Antibody substitutions against a Thalassospira DUF1801 protein

The starting design was an antibody Fv set against a largely helical face of a DUF1801 domain-containing protein from Thalassospira.

Target, possibly one domain of the protein: MEVRGWIFELAATDPAIGKITETLKWGEPAWLTPSRSGTTIRADWKSKTAGQIAIYVNCQTDLIDRVRSHFEGILQCEGNRAIILPLDRPLPEGPVKTVLGWALTYHHDKRKR

Starting Fv: VH: QVQLQETGGGLVQPGASMKLSCKASGFTPKYYTSYWVRQRPGQGLEWVAWIGSETGSTDYNDKVKGRATITRDTSSNTAYLQMSSLTSEDTAVYYCARLAGPDVYWGQGTTVTVSS VL: DIVLTQTPLTLPVSPGQRATISCRASQSLTGGGFHLLQWYQQKPGQPPKLLVYWQSNRASGVPARFSGSGSGTDFTLTIHPVEPEDFATYFCQQIYRYSYTFGGGTKLEIK

Structure prediction before any mutation:
Amino acid sequence: MEVRGWIFELAATDPAIGKITETLKWGEPAWLTPSRSGTTIRADWKSKTAGQIAIYVNCQTDLIDRVRSHFEGILQCEGNRAIILPLDRPLPEGPVKTVLGWALTYHHDKRKR
Amino acid sequence: QVQLQETGGGLVQPGASMKLSCKASGFTPKYYTSYWVRQRPGQGLEWVAWIGSETGSTDYNDKVKGRATITRDTSSNTAYLQMSSLTSEDTAVYYCARLAGPDVYWGQGTTVTVSS
Amino acid sequence: DIVLTQTPLTLPVSPGQRATISCRASQSLTGGGFHLLQWYQQKPGQPPKLLVYWQSNRASGVPARFSGSGSGTDFTLTIHPVEPEDFATYFCQQIYRYSYTFGGGTKLEIK
């Protein structure tokens, strides 16, 4: 729920993001930007039995590379697409919202470069 | 102790090419962004290029785009910057740097002078 | 590219006084209140030295007299009290967007 709230908050405050489409992919929530400003975000809430949730980004982007280099020691990642959020502590709002914002503006930011 | 060491600077003629190297020693973080920053005489700092450690994704300052290439060799812990069609505008001290979370490591710099 | 505008360009102060250096970004650096804005000190003939990372966190070994603050587009480095070894040039840098741009620099000079 917090991640969903942050996605919609970011969209409401950053016009580059635009409208968010929320849907299900394989039974889990996914968020898209119909304007194509960003890349798809997914969450895996079914991992709660492992004491964590996961946020997935498109593995063909450099987003995980940025997360690992910029948030070393703050955010955990697995493979080339997953950001792991342990449930035994409060979610790190600032870093997570930063990564969500990067994903939601990914293509907009690439076009501007 | 982490050390970044740039090599490959010197005097070059206009229109020539250069290749700078940045070798890291004592650098243990697995995940980082390597980048090059230059400083023209009496001027401020200007980013040149960066390369990610995982995907190898790159980007370049518009002033060097099309004539610069950043690469890396993870086995030798070395990053490279190649630039062609050099002009006097490229005369600067070139620093390499690595961003790894809260830490940024800098080399001592290598001077490139473009002059006939 | 995000443009970082530093003011003042030159800041004369006496040892013991407070120095305040401003960095204004052309677009917001916040990702939900988190700011990927760095501050560096550079002395002649030396590489930059990281002072503050992520807007307000002092880097390892940096004296408590250095503090960073700000949000959104407006950021400040404060040095209080200024010591003789602090006379140098200071740069802000954003690492929020892909082009890791620097501010133009502020030279802290003895008054």
């Amino acid at each position: 729920m917090e991640v969903r709230g942050w996605i919609f908050e970011l969209a409401a405050t950053d016009p580059a993001i635009g409208k968010i489409t929320e849907t299900l992919k394989w039974g889990e929530p996914a968020w898209l930007t119909p304007s194509r400003s960003g890349t798809t975000i997914r969450a895996d809430w079914k991992s709660k039995t492992a004491g964590q949730i996961a946020i997935y980004v498109n593995c063909q982007t450099d987003l995980i590379d940025r997360v690992r280099s910029h948030f070393e020691g703050i955010l955990q990642c697995e493979g080339n697409r997953a950001i792991i959020l342990p449930l035994d502590r409060p979610l790190p709002e600032g870093p997570v919202k930063t990564v969500l914002g990067w994903a939601l503006t990914y293509h907009h930011d690439k076009r501007k470069r | 102790q982490v050390q970044l060491q740039e090599t490959g600077g010197g005097l070059v003629q206009p229109g020539a090419s250069m290749k700078l190297s940045c070798k890291a020693s004592g650098f243990t973080p697995k995940y980082y962004t390597s980048y090059w920053v230059r400083q023209r005489p009496g001027q401020g700092l200007e980013w040149v290029a960066w390369i990610g450690s995982e995907t190898g994704s790159t980007d370049y300052n518009d002033k060097v785009k099309g004539r610069a290439t950043i690469t890396r060799d993870t086995s030798s812990n070395t990053a490279y910057l190649q630039m062609s069609s050099l002009t006097s505008e490229d005369t600067a001290v070139y620093y390499c740097a690595r961003l790894a979370g809260p830490d940024v490591y800098w080399g001592q710099g290598t001077t490139v002078t473009v002059s006939s | 590219d995000i443009v970082l505008t530093q003011t003042p360009l030159t800041l004369p102060v006496s040892p013991g006084q407070r120095a305040t250096i401003s960095c204004r970004a052309s677009q917001s650096l916040t990702g939900g209140g988190f700011h990927l804005l760095q501050w560096y000190q550079q002395k002649p003939g030396q590489p930059p030295k990281l002072l503050v990372y992520w807007q307000s966190n002092r880097a390892s070994g940096v004296p408590a007299r250095f503090s960073g603050s700000g949000s959104g587009t407006d950021f400040t480095l404060t040095i209080h009290p200024v010591e003789p070894e602090d006379f140098a040039t200071y740069f802000c840098q954003q690492i929020y967007r892909y082009s890791y741009t620097f501010g133009g620099g502020t030279k802290l000079e003895i008054k």

Numbering runs sequentially along each chain rather than by an antibody scheme, and residues without a heavy-chain or light-chain label are the target's. Every structure and every effect on binding described here was computed, not measured.

The heavy chain lay along the helix bearing D62, D65, R68, S69 and H70, with heavy-chain G101 hydrogen-bonded to S69, backbone to backbone. Light-chain F34, L36 and W54 covered a mostly nonpolar patch formed by F71, I74, G94, P95 and W102. In CDR-L3, light-chain R97 paired with D109, and light-chain Y98 sat among the charges of D62, R66, D109, K110 and R113.

1. The first trial combined heavy-chain T33I and T55S with light-chain G32S. The threonines had hydrogen-bonded to S69 and D65 respectively, while the glycine only grazed L10, G94 and K97. The variant ranked higher and became the running best. Heavy-chain I33 rested against S69, heavy-chain S55 kept the bonds to D65, and light-chain S32 met K97, although light-chain G31 lost its bonds to T98. Added close contact may have outweighed the lost hydrogen bonds, but no single substitution could be credited.

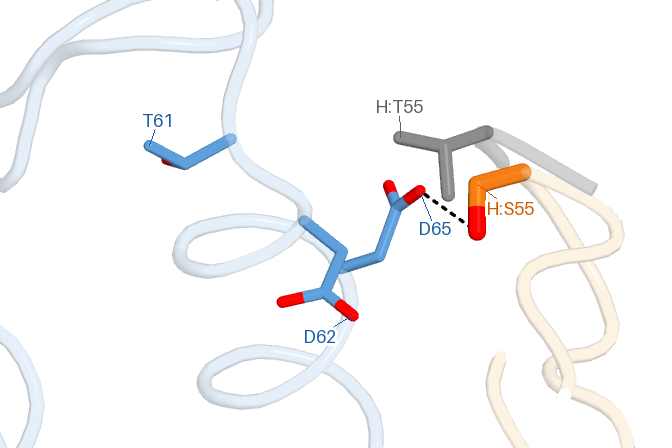
Heavy-chain T55S beside T61, D62 and D65, with the old side chain gray, the new one orange and target residues blue. In every panel, a dashed line is a polar contact in that particular model; the text follows the consensus of the predictions, so the two can differ.

2. Heavy-chain E54D and D59P were tried with light-chain F34L. In the running best, the glutamate brushed D65, the aspartate had no persistent partner, and the phenylalanine lay against F71, G94 and P95. The ranking was essentially unchanged, and none was kept. The leucine reached the same patch, suggesting that an aliphatic side chain could serve there. Heavy-chain P59 met R113, and heavy-chain D54 gained a backbone bond to D65 at the price of bringing negative charges together.

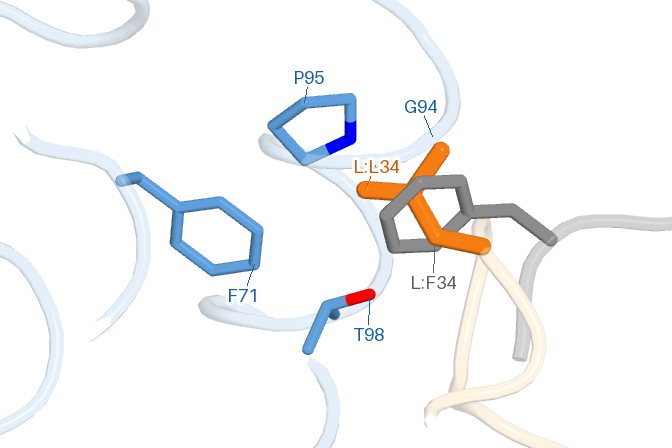
Light-chain F34L with target F71, G94, P95 and T98.

3. Heavy-chain D59S accompanied light-chain Y98R and Y100H. Light-chain Y98 had hydrogen-bonded to D62 and R66 and leaned on D109 and K110; light-chain Y100 just reached H70, and the aspartate held nothing consistently. This set was predicted to impair binding severely and was discarded. The Fv could not be placed reliably, so there were no trustworthy contacts from which to assign blame.

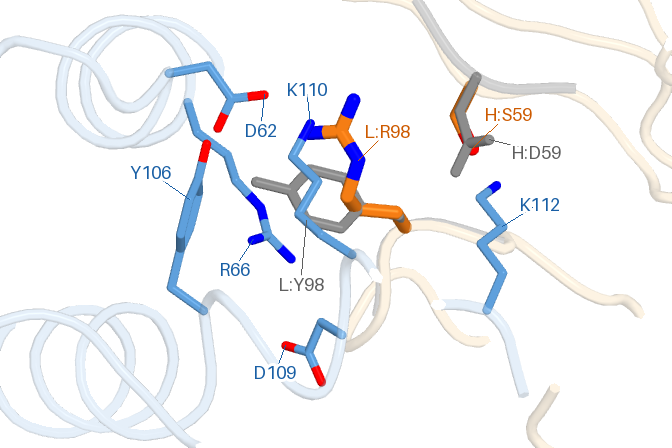
Light-chain Y98R and heavy-chain D59S, overlaid on the earlier pose, with target D62, R66, Y106, D109, K110 and K112.

4. Heavy-chain Y31R, alone, replaced a ring that lay against R68 and E72. The design ranked far lower and was dropped. The arginine still touched R68, now positive charge against positive charge, but no longer lay on E72, and heavy-chain Y32 lost its backbone bond to S69. Repulsion and a loosened loop may have contributed in this background.

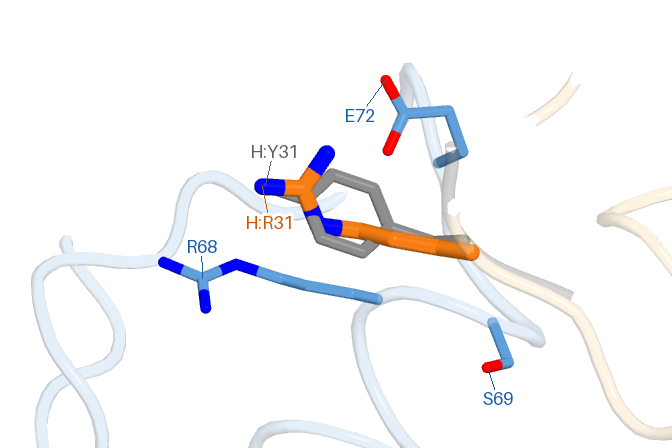
Heavy-chain Y31R near target R68, S69 and E72.

5. Light-chain F34Y added a hydroxyl to the ring covering F71, G94 and P95. The modelled interface deteriorated sharply, and the phenylalanine stayed. The tyrosine retained only G94. Since leucine had maintained the full patch, the likely problem was a longer, polar tip that this nonpolar surface could not accommodate.

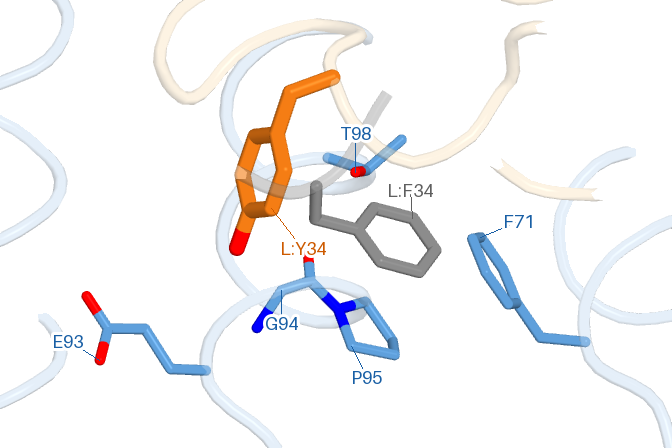
Light-chain F34Y with target F71, E93, G94, P95 and T98.

6. Heavy-chain S57Y was combined with light-chain W54L and Y98R. The serine had hydrogen-bonded to D62, the tryptophan covered F71 and I74, and the tyrosine bonded to D62 and R66. The combination ranked lower and was not retained. Heavy-chain Y57 reached the Q60 backbone and lay against T61 and D62. Light-chain R98 formed a salt bridge with D62, close to the positive R66, K110 and R113. Light-chain L54 lost hold of the target, and light-chain L36 slipped off F71 and W102. Uncovering that hydrophobic patch was a plausible cost, though it was not isolated.

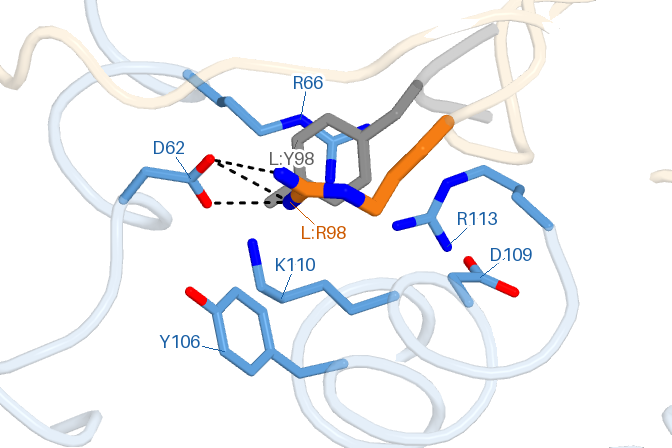
Light-chain Y98R among target D62, R66, Y106, D109, K110 and R113.

7. Heavy-chain I33S and S55A came with light-chain Y98D, altering the residues that touched S69, D65 and the charged cluster around R66, respectively. Predicted binding hardly moved, so the running best stood. Heavy-chain S33 only skimmed S69, and heavy-chain A55 held D65 through its backbone alone. Light-chain D98 formed salt bridges with R66, K110 and R113 but sat near the negative D62. Gains and losses may have cancelled; this mixed cluster offered either charge both partners and opponents.

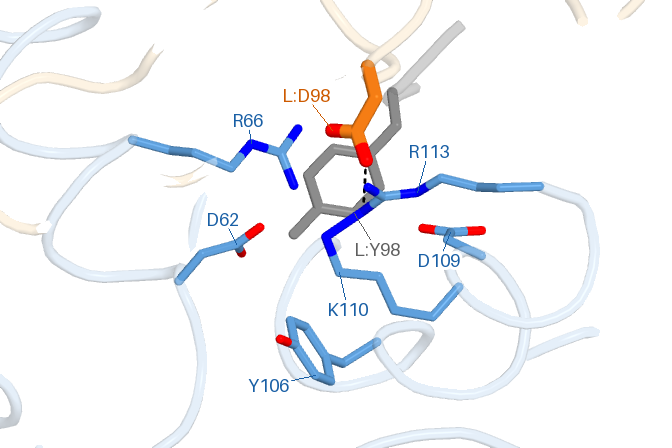
Light-chain Y98D among target D62, R66, Y106, D109, K110 and R113.

8. Heavy-chain Y31R was paired with light-chain L29N. The tyrosine lay against R68 and E72, whereas the leucine had no regular contact with the target. Together they were predicted to improve binding, and both entered the running best. Heavy-chain R31 again sat against R68, and light-chain N29 made no lasting contact. Light-chain R97 gained a backbone bond to R66 as light-chain Y96 lost one. Only the asparagine distinguished this variant from trial 4, so it may have acted indirectly through CDR-L1, but the contacts did not explain so large a reversal.

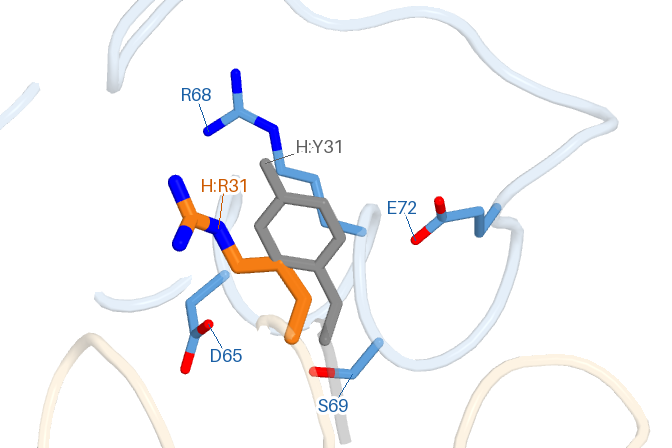
Heavy-chain Y31R with target D65, R68, S69 and E72.

9. Heavy-chain Y32L and I33L changed neighbours that addressed S69, the first by a backbone hydrogen bond and the second by close contact. The variant ranked about level and was set aside. Heavy-chain L33 still rested on S69, while heavy-chain L32 disengaged. New bonds from heavy-chain S53 and E54 to D65 perhaps made up the difference.

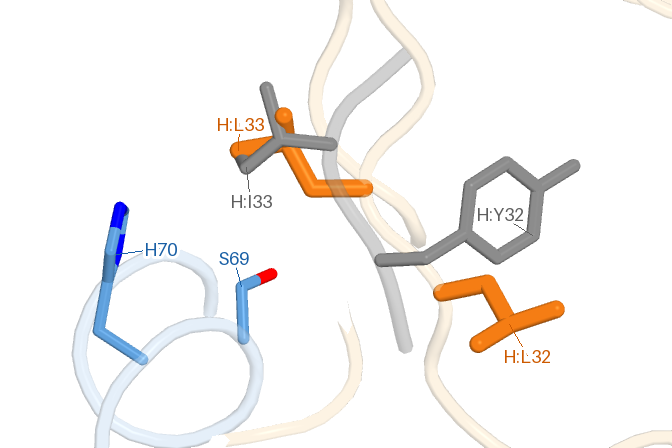
Heavy-chain I33L and Y32L beside target S69 and H70.

10. Light-chain R58L removed a CDR-L2 charge that had no consistent target partner. It made no appreciable difference to predicted binding and was not adopted. The leucine also stayed clear of the target, as would suit a position outside the interface.

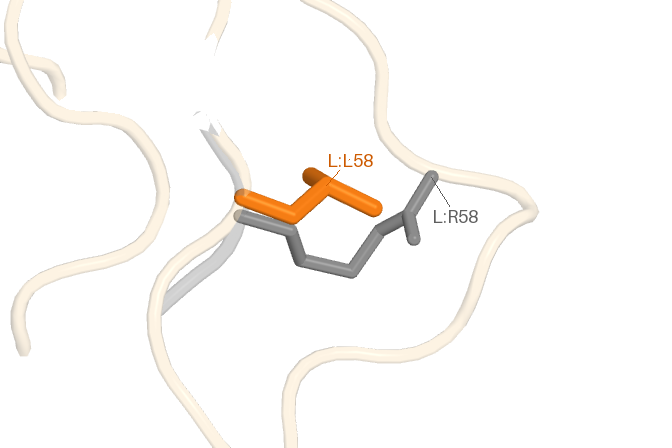
Light-chain R58L, with no target residue near enough to draw.

11. Heavy-chain E54K reversed the charge of a residue that only brushed D65. The modelled interface was much the same, and the glutamate remained. The lysine likewise just grazed D65 and formed no salt bridge, so this side chain was probably too peripheral for its charge to matter.

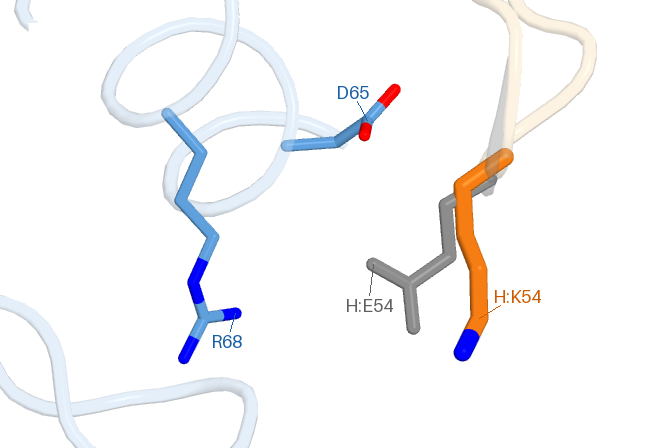
Heavy-chain E54K near target D65 and R68.

12. Heavy-chain A100P altered a CDR-H3 residue in glancing contact with S69. It was predicted to impair binding and was left behind. The proline met H70, heavy-chain Y35 bonded to H70, and heavy-chain W50 reached D65 and R66. However, heavy-chain R31 left R68 and heavy-chain Y32 lost its bond to S69. The rigid ring apparently shifted the heavy chain's seating, costing more than the new contacts returned.

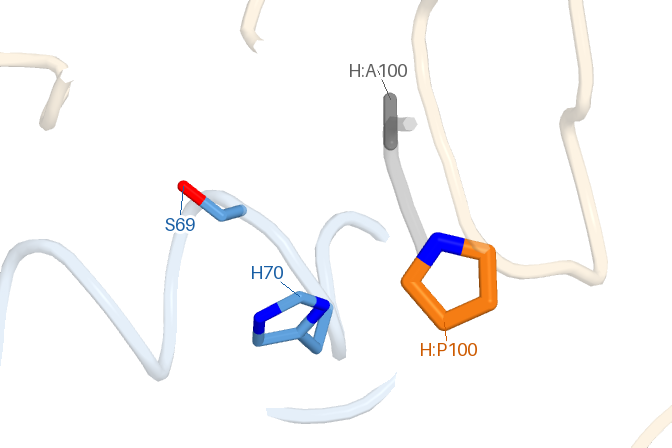
Heavy-chain A100P with target S69 and H70, the old binder overlaid on the new pose.

13. Light-chain L36D put a carboxylate where a leucine had rested against F71. The variant ranked much lower and was rejected. No dependable binding arrangement emerged. The likely reason was the cost of stripping water from a charge beside the nonpolar rings of F71 and W102.

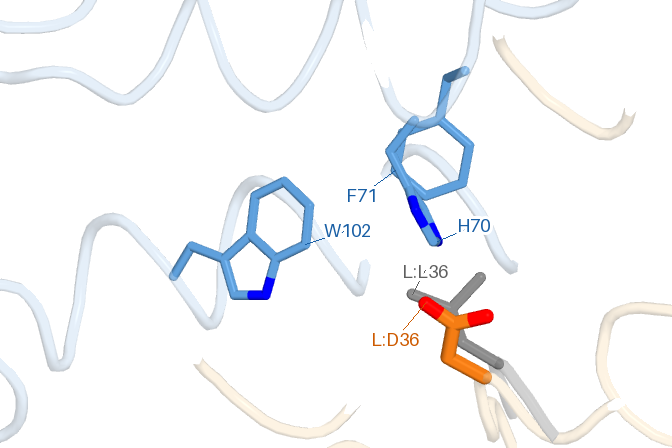
Light-chain L36D with target H70, F71 and W102.

14. Light-chain Y98R was now made by itself. Here the tyrosine hydrogen-bonded to D62 and R66 and also lay against D109 and R113. The modelled interface improved, and this became the running best. The arginine formed a salt bridge with D62 and lay along D109 and K110, despite the nearby positive charges of R66 and K110. Light-chain Y100 bonded to H70 and light-chain L36 regained W102, while light-chain R97 lost a bond to T105. The salt bridge probably helped, and the setbacks in trials 3 and 6 more likely reflected the companion substitutions or the earlier background.

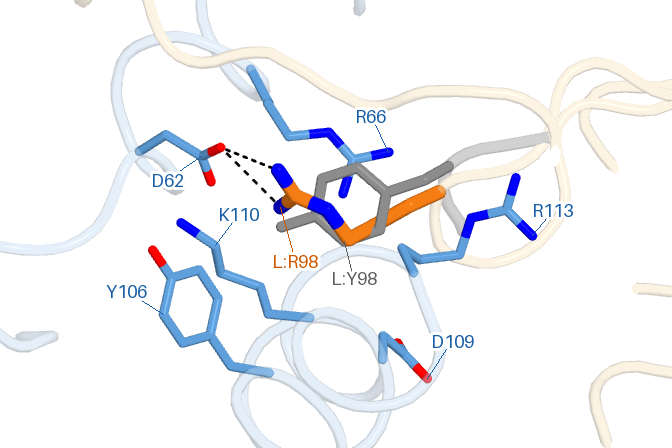
Light-chain Y98R with target D62, R66, Y106, D109, K110 and R113.

15. Light-chain R98K exchanged the arginine that paired with D62 for another positive residue. The lysine version ranked lower, so arginine was retained. Lysine touched only D109, and the bond from light-chain Y100 to H70 disappeared. Positive charge alone seemed insufficient; arginine's reach and broad guanidinium group probably let it engage D62.

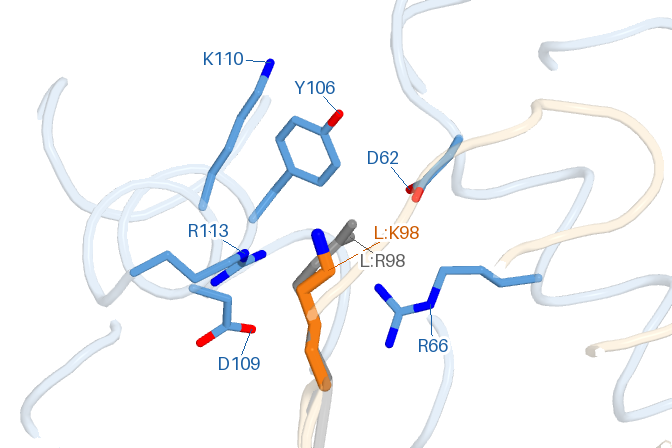
Light-chain R98K with target D62, R66, Y106, D109, K110 and R113.

16. Heavy-chain G101D was tried with light-chain R97K. The glycine made the backbone bond to S69, and the arginine formed salt bridges with D14 and D109 and a backbone bond to R66. The pair was predicted to impair binding greatly, and neither was kept. The position of the Fv became uncertain. Crowding at the glycine or loss of the salt bridges could each have been responsible.

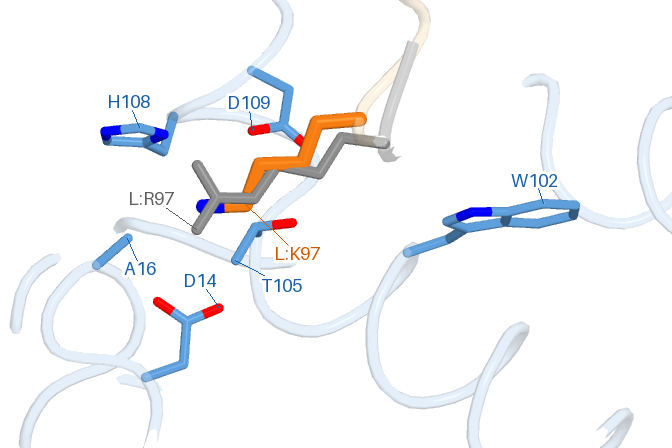
Light-chain R97K, overlaid on the earlier pose, with target D14, A16, W102, T105, H108 and D109.

17. Light-chain R97K, on its own, again replaced the arginine spanning D14 and D109. The modelled interface deteriorated badly, leaving the running best unchanged. The Fv adopted a different pose, in which the lysine had no stable partner. A single amino group presumably could not bridge the aspartates as guanidinium had. This substitution could have sufficed to sink trial 16, so the effect of heavy-chain G101D remained unresolved.

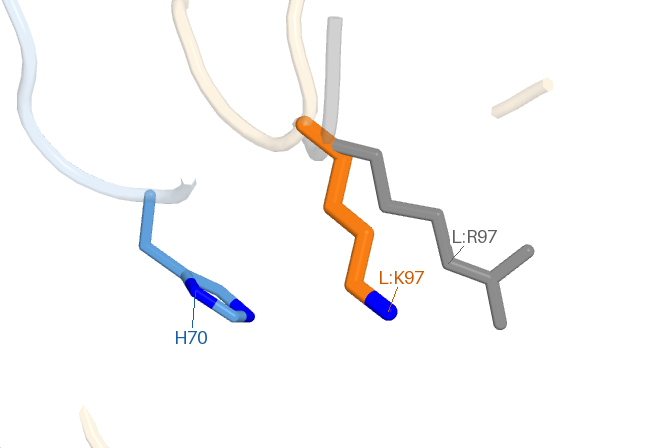
Light-chain R97K and target H70, the old binder overlaid on the new pose.

The best design overall came from trial 14. It carried heavy-chain Y31R, T33I and T55S and light-chain L29N, G32S and Y98R, ranked far above the start, and had a confidently predicted interface.

Final Fv: VH: QVQLQETGGGLVQPGASMKLSCKASGFTPKRYISYWVRQRPGQGLEWVAWIGSESGSTDYNDKVKGRATITRDTSSNTAYLQMSSLTSEDTAVYYCARLAGPDVYWGQGTTVTVSS VL: DIVLTQTPLTLPVSPGQRATISCRASQSNTGSGFHLLQWYQQKPGQPPKLLVYWQSNRASGVPARFSGSGSGTDFTLTIHPVEPEDFATYFCQQIYRRSYTFGGGTKLEIK

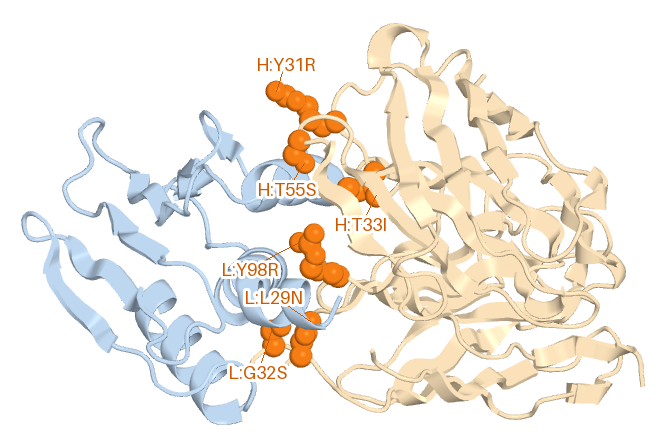
The final complex, with the target pale blue, the binder pale orange and the side chains that differ from the start as orange spheres.

The predictions favored arginine at light-chain 97, spanning D14 and D109, and at light-chain 98, reaching D62; lysine replaced neither. They also favored nonpolar cover over F71 and its surroundings, supplied by light-chain F34, L36 and, on less direct evidence, W54. Leucine appeared acceptable at light-chain 34, whereas tyrosine there and aspartate at light-chain 36 were changes to avoid.

Along the target's D62 to H70 helix, the favored design used small hydroxyl side chains at heavy-chain 55 and 57, an aliphatic residue at heavy-chain 33 and the backbone of heavy-chain G101, though none was tested alone. Heavy-chain 100 preferred alanine to proline, while heavy-chain 54 and light-chain 58 tolerated changes of charge. Arginine at heavy-chain 31, beside R68, was favored only together with light-chain N29 and is best avoided without it.